Q: How does this antibody Fv sit on its target, a DUF4911 domain-containing protein from Humidesulfovibrio?

Target: MRSVRMYVRLPRAQVALFRFLLEACEGLALFTSLGSDADGREVLCLRCAPGAEAELRAFLSRARGECGAEMLGCGERCAAPARR

Starting design: VH: EVQLQESGPSLVKPSQTLSLTCSVTGDSVTSHGYSWIRKFPGNKLEYMGYIFASGQTMYHPSLKSRISITRDTSKNQHYLQLSSVTTEDTATYYCANYSGEYWGEGTLVTVSA VL: DIVLTQSPATLSVTPGDSVSLSCRASQSVSSDLHWYQQKSHESPRLLIKYATTLISGIPSRFSGSGSGTDFTLSINSVETEDFGMYFCQQDRRFPFTFGGGTKLEIK

A model of the two together, with the target as the first chain:
Amino acid sequence: MRSVRMYVRLPRAQVALFRFLLEACEGLALFTSLGSDADGREVLCLRCAPGAEAELRAFLSRARGECGAEMLGCGERCAAPARR
Amino acid sequence: EVQLQESGPSLVKPSQTLSLTCSVTGDSVTSHGYSWIRKFPGNKLEYMGYIFASGQTMYHPSLKSRISITRDTSKNQHYLQLSSVTTEDTATYYCANYSGEYWGEGTLVTVSA
Amino acid sequence: DIVLTQSPATLSVTPGDSVSLSCRASQSVSSDLHWYQQKSHESPRLLIKYATTLISGIPSRFSGSGSGTDFTLSINSVETEDFGMYFCQQDRRFPFTFGGGTKLEIK
Repeated sequence: MRSVRMYVRLPRAQVALFRFLLEACEGLALFTSLGSDADGREVLCLRCAPGAEAELRAFLSRARGECGAEMLGCGERCAAPARR
Repeated sequence: EVQLQESGPSLVKPSQTLSLTCSVTGDSVTSHGYSWIRKFPGNKLEYMGYIFASGQTMYHPSLKSRISITRDTSKNQHYLQLSSVTTEDTATYYCANYSGEYWGEGTLVTVSA
Repeated sequence: DIVLTQSPATLSVTPGDSVSLSCRASQSVSSDLHWYQQKSHESPRLLIKYATTLISGIPSRFSGSGSGTDFTLSINSVETEDFGMYFCQQDRRFPFTFGGGTKLEIK
């Protein structure tokens, strides 16, 4: 099963809230912490089915305001804002 | 003190795979992430890819079909492989730690027939 | 990709002059902008992390300012060892990118 991977960075103190909000979107994505960098921010790997990528991006847009979560990048080919 | 050292062949023929090793001392390759960066003739720097402490990777989109960054945790080393090289891949290759505070000395790789 | 545009490309000065180097990002990088120095035949040396934080061991004549899209590296009273290339770099969004560099050279 091929999954879409997104890497998200947020303040370490906000990881619990982020997890809680993501879990409320049952089945949307799994996450794994990849650790903190030196500035107290945590990097998470989110994995979702390819069909859920747009929904995951909408979730992340909301999480930016609520948790300070920013998408750092993708590990798999993602649907870019413009299709090619 | 963290120290990084690149090693590998300095001359590679077109269409072959460029393979480099980054040897790390003073830190564990499983504790922090590491980067591969190259500097082209003309002082242009390109961030090629990043390997997280977990072993997961992010690759520059333009390199994604040709690049592999891996590690050997028992030897405390990271590896860069870049397949199907052309003369445009001639550059000085660096490894660096996650914060950018520690860089290897760099190794010039020339791609020439 | 986030493009970092550095200006000027070359800055010719006399030791003792104070200078400012500009880095402009094509979209906001917040404070995830870092400054490096690279002299001939050396590896890049991190000077400033997160736009403004001076790295331990870097002389206090170096300082950084800015956030979002406009950033400045300032050198108060340039010394002879400061001549070389200066690069900004962002790690807000992958692919991480470098600016094209500013060459600081003796007049």

A: It lies across the target's strands and an adjoining loop. Binder residues are marked HC (heavy chain) or LC (light chain), unmarked residues are the target's, and numbering is sequential along each chain. HC CDR2 covers Y7, L34 and V43, while HC CDR3 meets D37 and A38. The LC faces the charged R9, D39, R41 and E70 and pairs with the L72 backbone. All structures and outcomes here come from computation, not measurement.

Q: With this as the template, what do HC Q56N, LC D91S and LC R93N do?

A: HC Q56 hydrogen-bonds to Y7 and touches C45, LC D91 makes a backbone hydrogen bond to R9, and LC R93 grazes M71 and L72. Predicted binding is greatly reduced. No reliable pose emerges, so the cause is unclear.

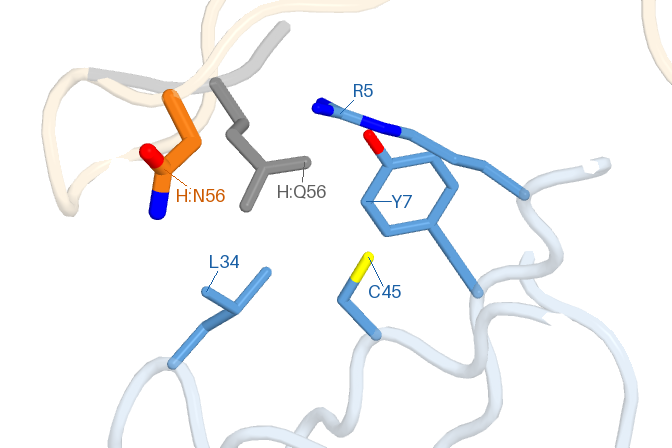
HC Q56N is shown near Y7 and C45, with the old side chain gray, the new one orange and target residues blue. These views use one predicted model apiece and draw its polar contacts as dashes; the text counts only contacts that most of the models share.

Q: What about HC Q56Y with LC F94L?

A: HC Q56 rests against Y7, and LC F94 pairs backbones with L72. This variant is predicted to bind worse. The leucine keeps that pairing, but the pose shifts and the tyrosine meets L34 and P81 instead of Y7. HC M58 and LC F96 both leave L72, which may contribute.

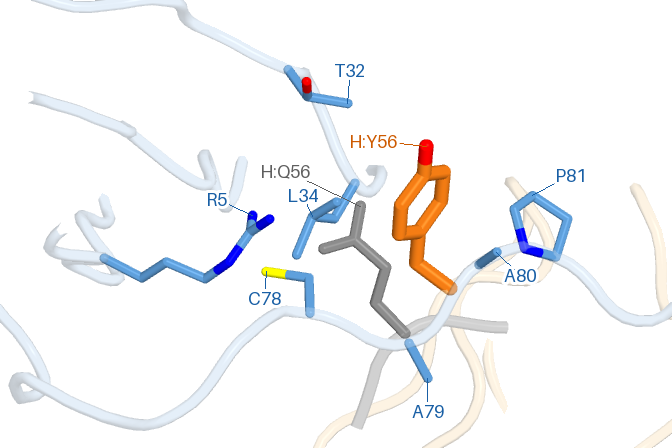
HC Q56Y appears with L34 and P81.

Q: And HC Q56E, HC M58F and LC R93Q?

A: Both original HC residues touch Y7, HC M58 also reaches L72, and LC R93 is peripheral. The set is expected to reduce affinity. In the shifted pose, none of the new residues holds a steady contact, suggesting poorer coverage of Y7 and L72.

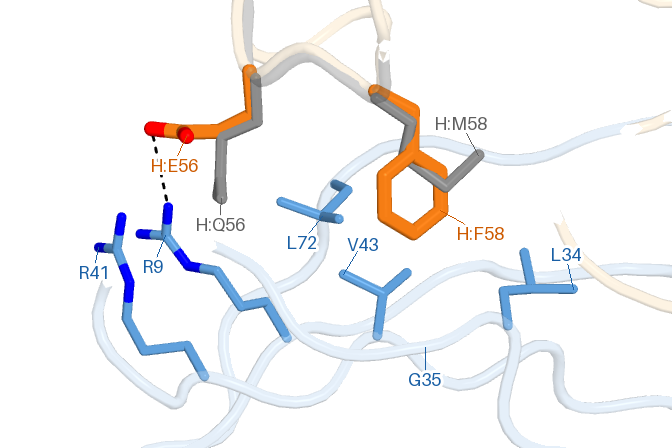
HC Q56E and HC M58F are shown near L34, V43 and L72, with the old binder overlaid on the new pose.

Q: How does HC Q56D fare alongside LC R92F, LC R93V and LC F94Y?

A: These replace a partner of Y7 and an LC CDR3 stretch that salt-bridges E70, skims M71 and pairs with L72. The combination is predicted to be very harmful. Its placement is uncertain, though phenylalanine cannot supply arginine's charge opposite E70.

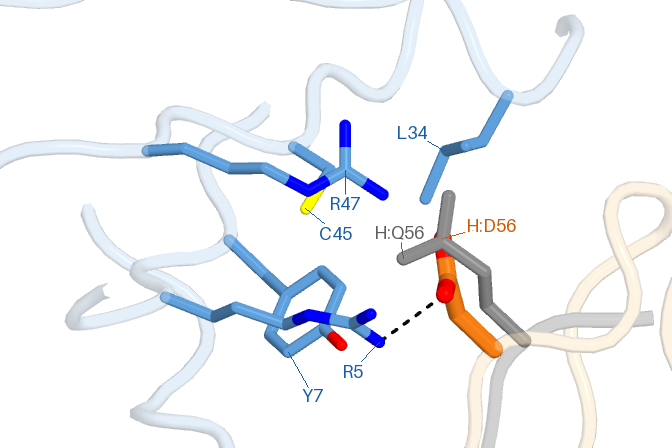
HC Q56D is drawn with R5, Y7 and R47.

Q: What happens with HC Y98V, LC F94Y and LC F96P?

A: HC Y98 lies against D37 and A38, and both phenylalanines contact L72. Predicted binding is sharply reduced, with no dependable structure. Proline might distort LC CDR3, but its effect is not isolated.

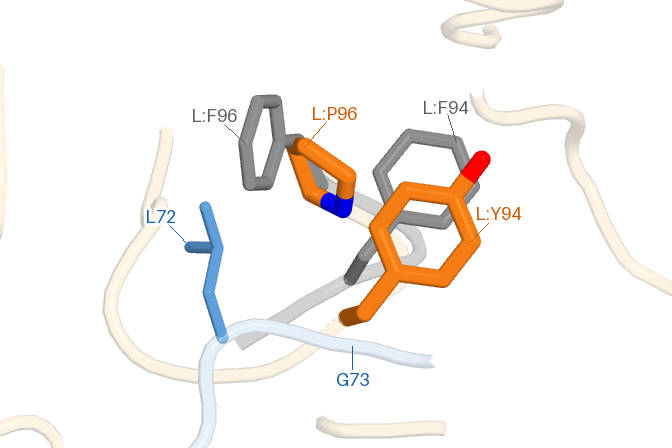
LC F94Y and LC F96P are overlaid on the template's pose beside L72 and G73.

Q: Suppose HC S54R comes with LC D32T, LC R92T and LC F96V?

A: HC S54 brushes L34, LC D32 salt-bridges R9 and R41, LC R92 pairs with E70, and LC F96 touches L72. The variant is predicted to bind far worse. Its contacts are unresolved, but removing two complementary charges is a plausible cost.

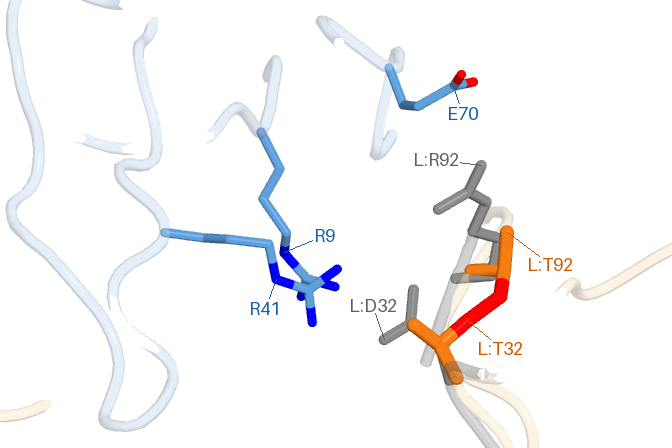
LC R92T and LC D32T are placed on the template's pose near R9, R41 and E70.

Q: What of LC Y50L with LC R92M?

A: LC Y50 hydrogen-bonds to D39, while LC R92 bridges to E70 but sits near the like-charged R41. The pair is expected to reduce affinity greatly. No pose is trustworthy, though neither nonpolar replacement could keep those polar bonds.

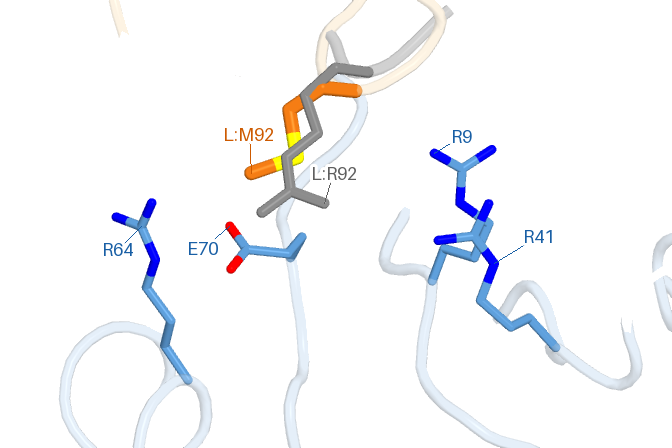
LC R92M appears with R9, R41 and E70.

Q: And HC G33Y, HC Q56Y and LC F94L?

A: HC G33 has no steady contact, HC Q56 bonds to Y7, and LC F94 pairs with L72. Predicted binding is improved, and this becomes the template. In a shifted pose, HC Y33 lies along G35 to D37 and hydrogen-bonds to the backbones of G35, R41 and V43. HC Y56 bonds to Y7, LC L94 touches Y7 and L72, and HC S54 pairs backbones with L34. The other two substitutions were unfavorable without HC G33Y, so it makes the difference here, probably by filling space that glycine leaves empty.

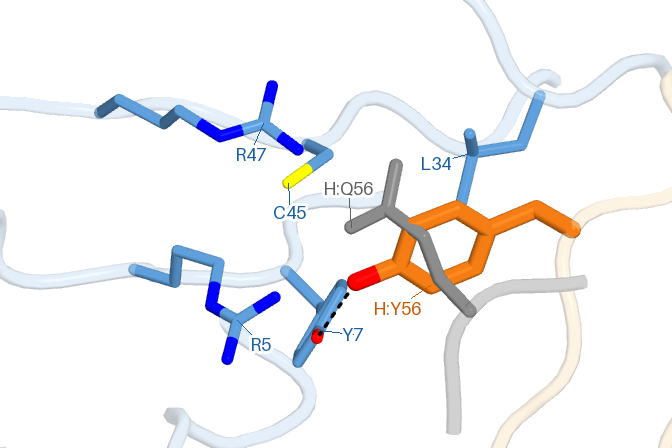
HC Q56Y is shown beside Y7 and L34.

Q: From there, what do HC Y33F, LC K49N and LC D91P do?

A: HC Y33 bonds to the target backbone, framework residue LC K49 salt-bridges D39, and LC D91 now bridges to R9 and R41. Together they are predicted to be very harmful. The pose is unresolved, but losing a hydroxyl and two charges, or constraining a loop with proline, could be responsible.

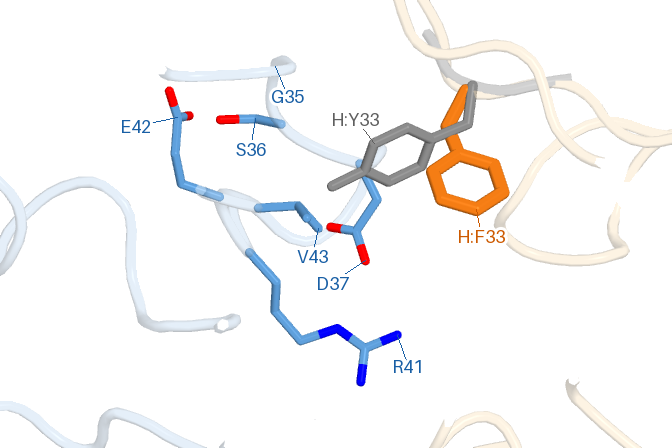
HC Y33F is overlaid on the template's pose near G35, R41 and V43.

Q: How about HC F52L, HC Y56S, LC Y50F and LC F96L?

A: HC F52 covers L34 and V43, HC Y56 meets Y7 and L34, LC Y50 bonds to D39 and R41, and LC F96 grazes R9. This variant is predicted to bind worse. It docks differently, with HC L52 at A52 and E55, LC F50 at L30 and R47, and HC S56 disengaged. Trimming these aromatics may undo the original fit.

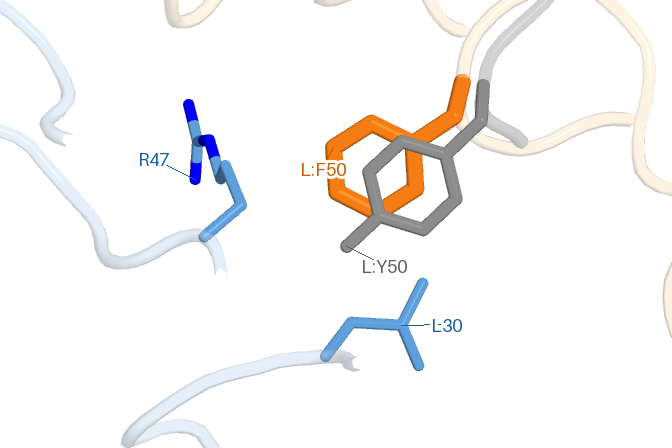
LC Y50F appears near L30 and R47, with the old binder overlaid on the new pose.

Q: What follows from HC A53P with LC Y50H?

A: HC A53 lightly touches L34 and G35, and LC Y50 engages D39 and R41. Predicted binding is reduced. Proline settles against G35, and histidine keeps D39 but loses R41. That loss, or the broken backbone bond between HC S54 and L34, may explain it.

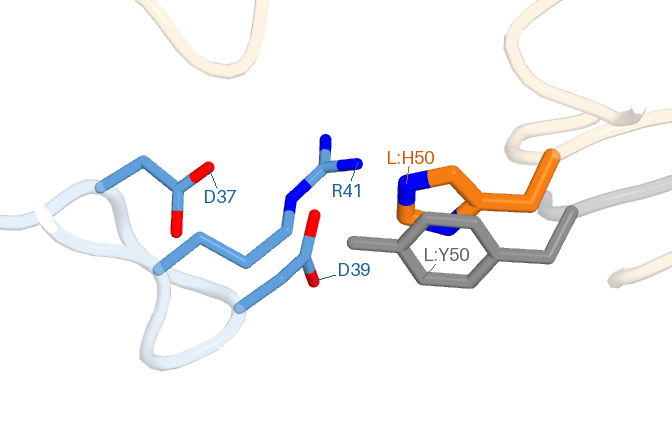
LC Y50H is drawn with D37, D39 and R41.

Q: And HC S31F, HC Y33H, HC F52D and LC Y50G?

A: HC S31 skims S36, while the three aromatics cover much of the stretch from L34 to V43. The set is expected to reduce affinity severely. No reliable model results, though aspartate seems a poor match for hydrophobic L34 and V43.

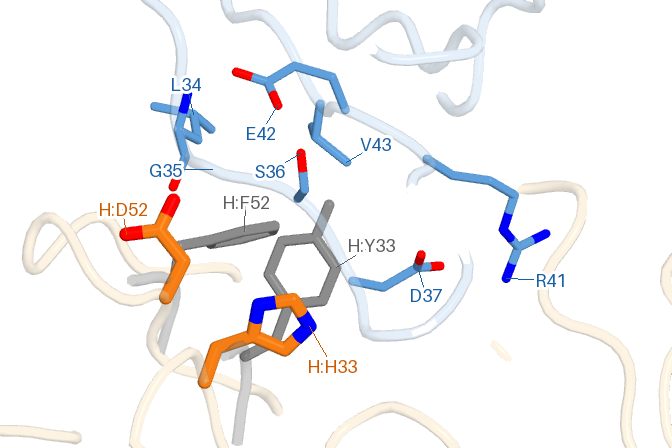
HC Y33H and HC F52D are placed on the template's pose beside L34, G35 and V43.

Q: What about HC S31R, HC A53P, HC Y56D and HC Y98S?

A: HC S31 and HC A53 lightly contact L34 to S36, HC Y56 bonds to Y7, and HC Y98 bonds to R9 and touches D37. This combination is predicted to bind better and becomes the template. The pose shifts: HC S98 hydrogen-bonds to the A38 backbone, HC P53 meets G35, and HC Y33 trades its G35 contacts for backbone pairing with S36. HC R31 stays peripheral, and HC D56 touches only L34. The new backbone bonds may outweigh the losses, but no single substitution can be credited.

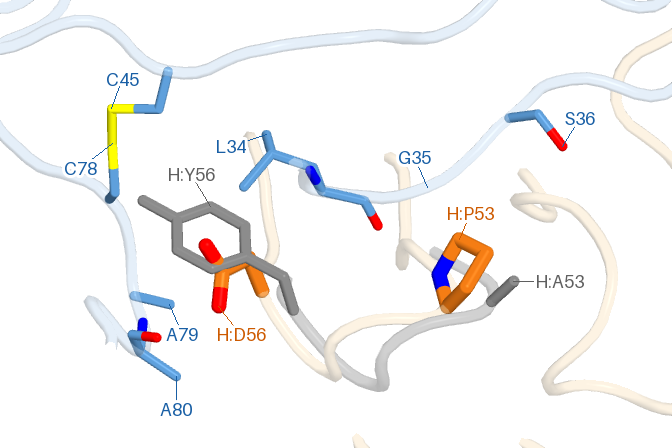
HC Y56D and HC A53P appear with L34, G35 and S36.

Q: How do HC Y33W, HC S54G, LC K49R and LC R93M compare?

A: HC Y33 and HC S54 pair backbones with S36 and L34, LC K49 bridges to D39, and LC R93 brushes M71 and L72. Predicted binding is much reduced. LC R49 keeps the salt bridge, but the pose shifts, HC W33 lands on V43 and L72, and HC G54 disengages. Losing both backbone pairings probably outweighs a new bridge from HC D56 to R5.

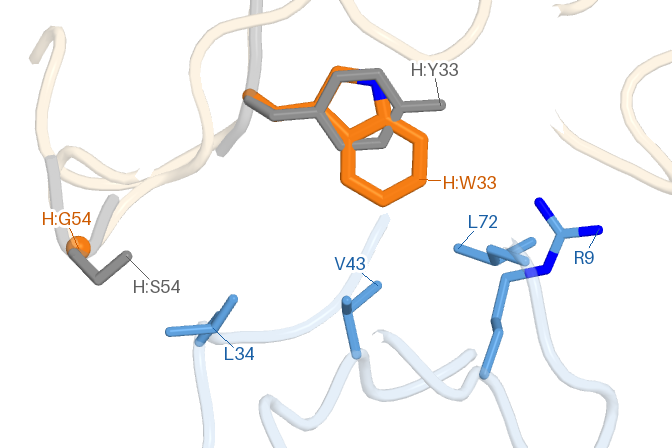
HC Y33W and HC S54G are shown near L34, V43 and L72, with the old binder overlaid on the new pose.

Q: And HC D56Y with LC D91S?

A: HC D56 rests on L34, and LC D91 salt-bridges R9 and R41. The pair is expected to enhance affinity and is carried forward. HC Y56 regains Y7, while LC S91 gives up the bridges but keeps its backbone bond to R9. LC L94 also reaches Y7, and LC R92 exchanges E70 for the M71 backbone. Better coverage of Y7 is a plausible reason, although neither substitution is tested alone.

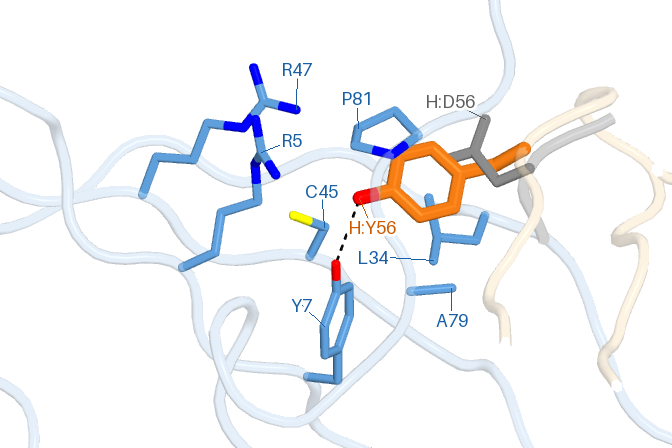
HC D56Y is drawn with Y7 and L34.

Q: What do HC R31D, HC P53L and LC F96Y do?

A: HC P53 sits against G35, while HC R31 and LC F96 only graze S36 and R9, respectively. The variant is predicted to bind far worse. It has no dependable pose, and these modest contacts do not explain so large a drop.

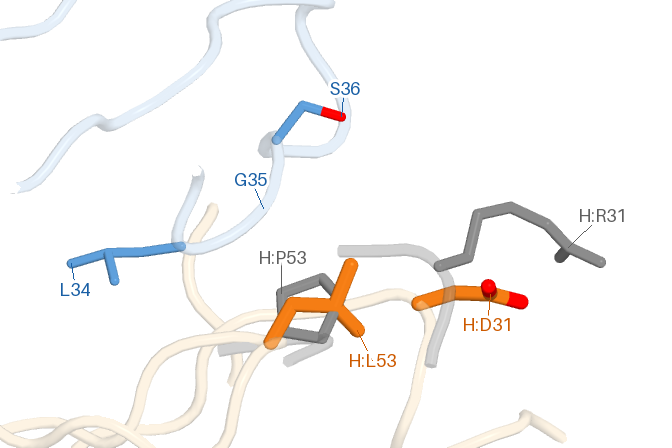
HC P53L and HC R31D appear with L34, G35 and S36.

Q: Which design is best overall?

A: The one carrying HC S31R, HC G33Y, HC A53P, HC Q56Y, HC Y98S, LC D91S and LC F94L. It is predicted to bind far better than the start, with a confidently modelled interface.

Final design: VH: EVQLQESGPSLVKPSQTLSLTCSVTGDSVTRHYYSWIRKFPGNKLEYMGYIFPSGYTMYHPSLKSRISITRDTSKNQHYLQLSSVTTEDTATYYCANSSGEYWGEGTLVTVSA VL: DIVLTQSPATLSVTPGDSVSLSCRASQSVSSDLHWYQQKSHESPRLLIKYATTLISGIPSRFSGSGSGTDFTLSINSVETEDFGMYFCQQSRRLPFTFGGGTKLEIK

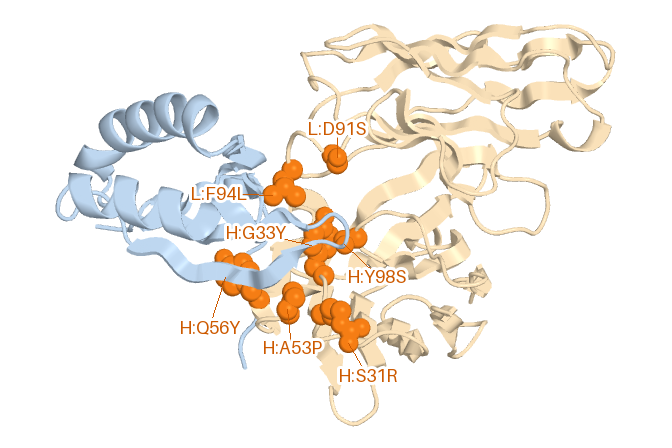
The final complex shows the target in pale blue, the binder in pale orange and side chains differing from the start as orange spheres.

Q: What does this target want from a binder?

A: The predictions favor hydrogen bonds to its exposed backbone: HC S54 to L34, HC Y33 to S36, a small polar HC S98 to A38, and LC CDR3 to M71 and L72. Tyrosine at HC 33 has the clearest support. They also favor aromatic or hydrophobic cover, with HC F52 over L34 and V43, HC P53 against G35, and HC Y56, HC M58 and LC L94 around Y7. The charged patch suits acidic LC D32 opposite R9 and R41, with basic LC K49 and the LC Y50 hydroxyl at D39.

The predictions disfavor every variant replacing HC Y33, HC F52, LC Y50, LC R92 or LC F96, though always alongside other changes. Context matters, since HC A53P, HC Q56Y, LC D91S and LC F94L each appear in an unfavorable variant as well as in the best design.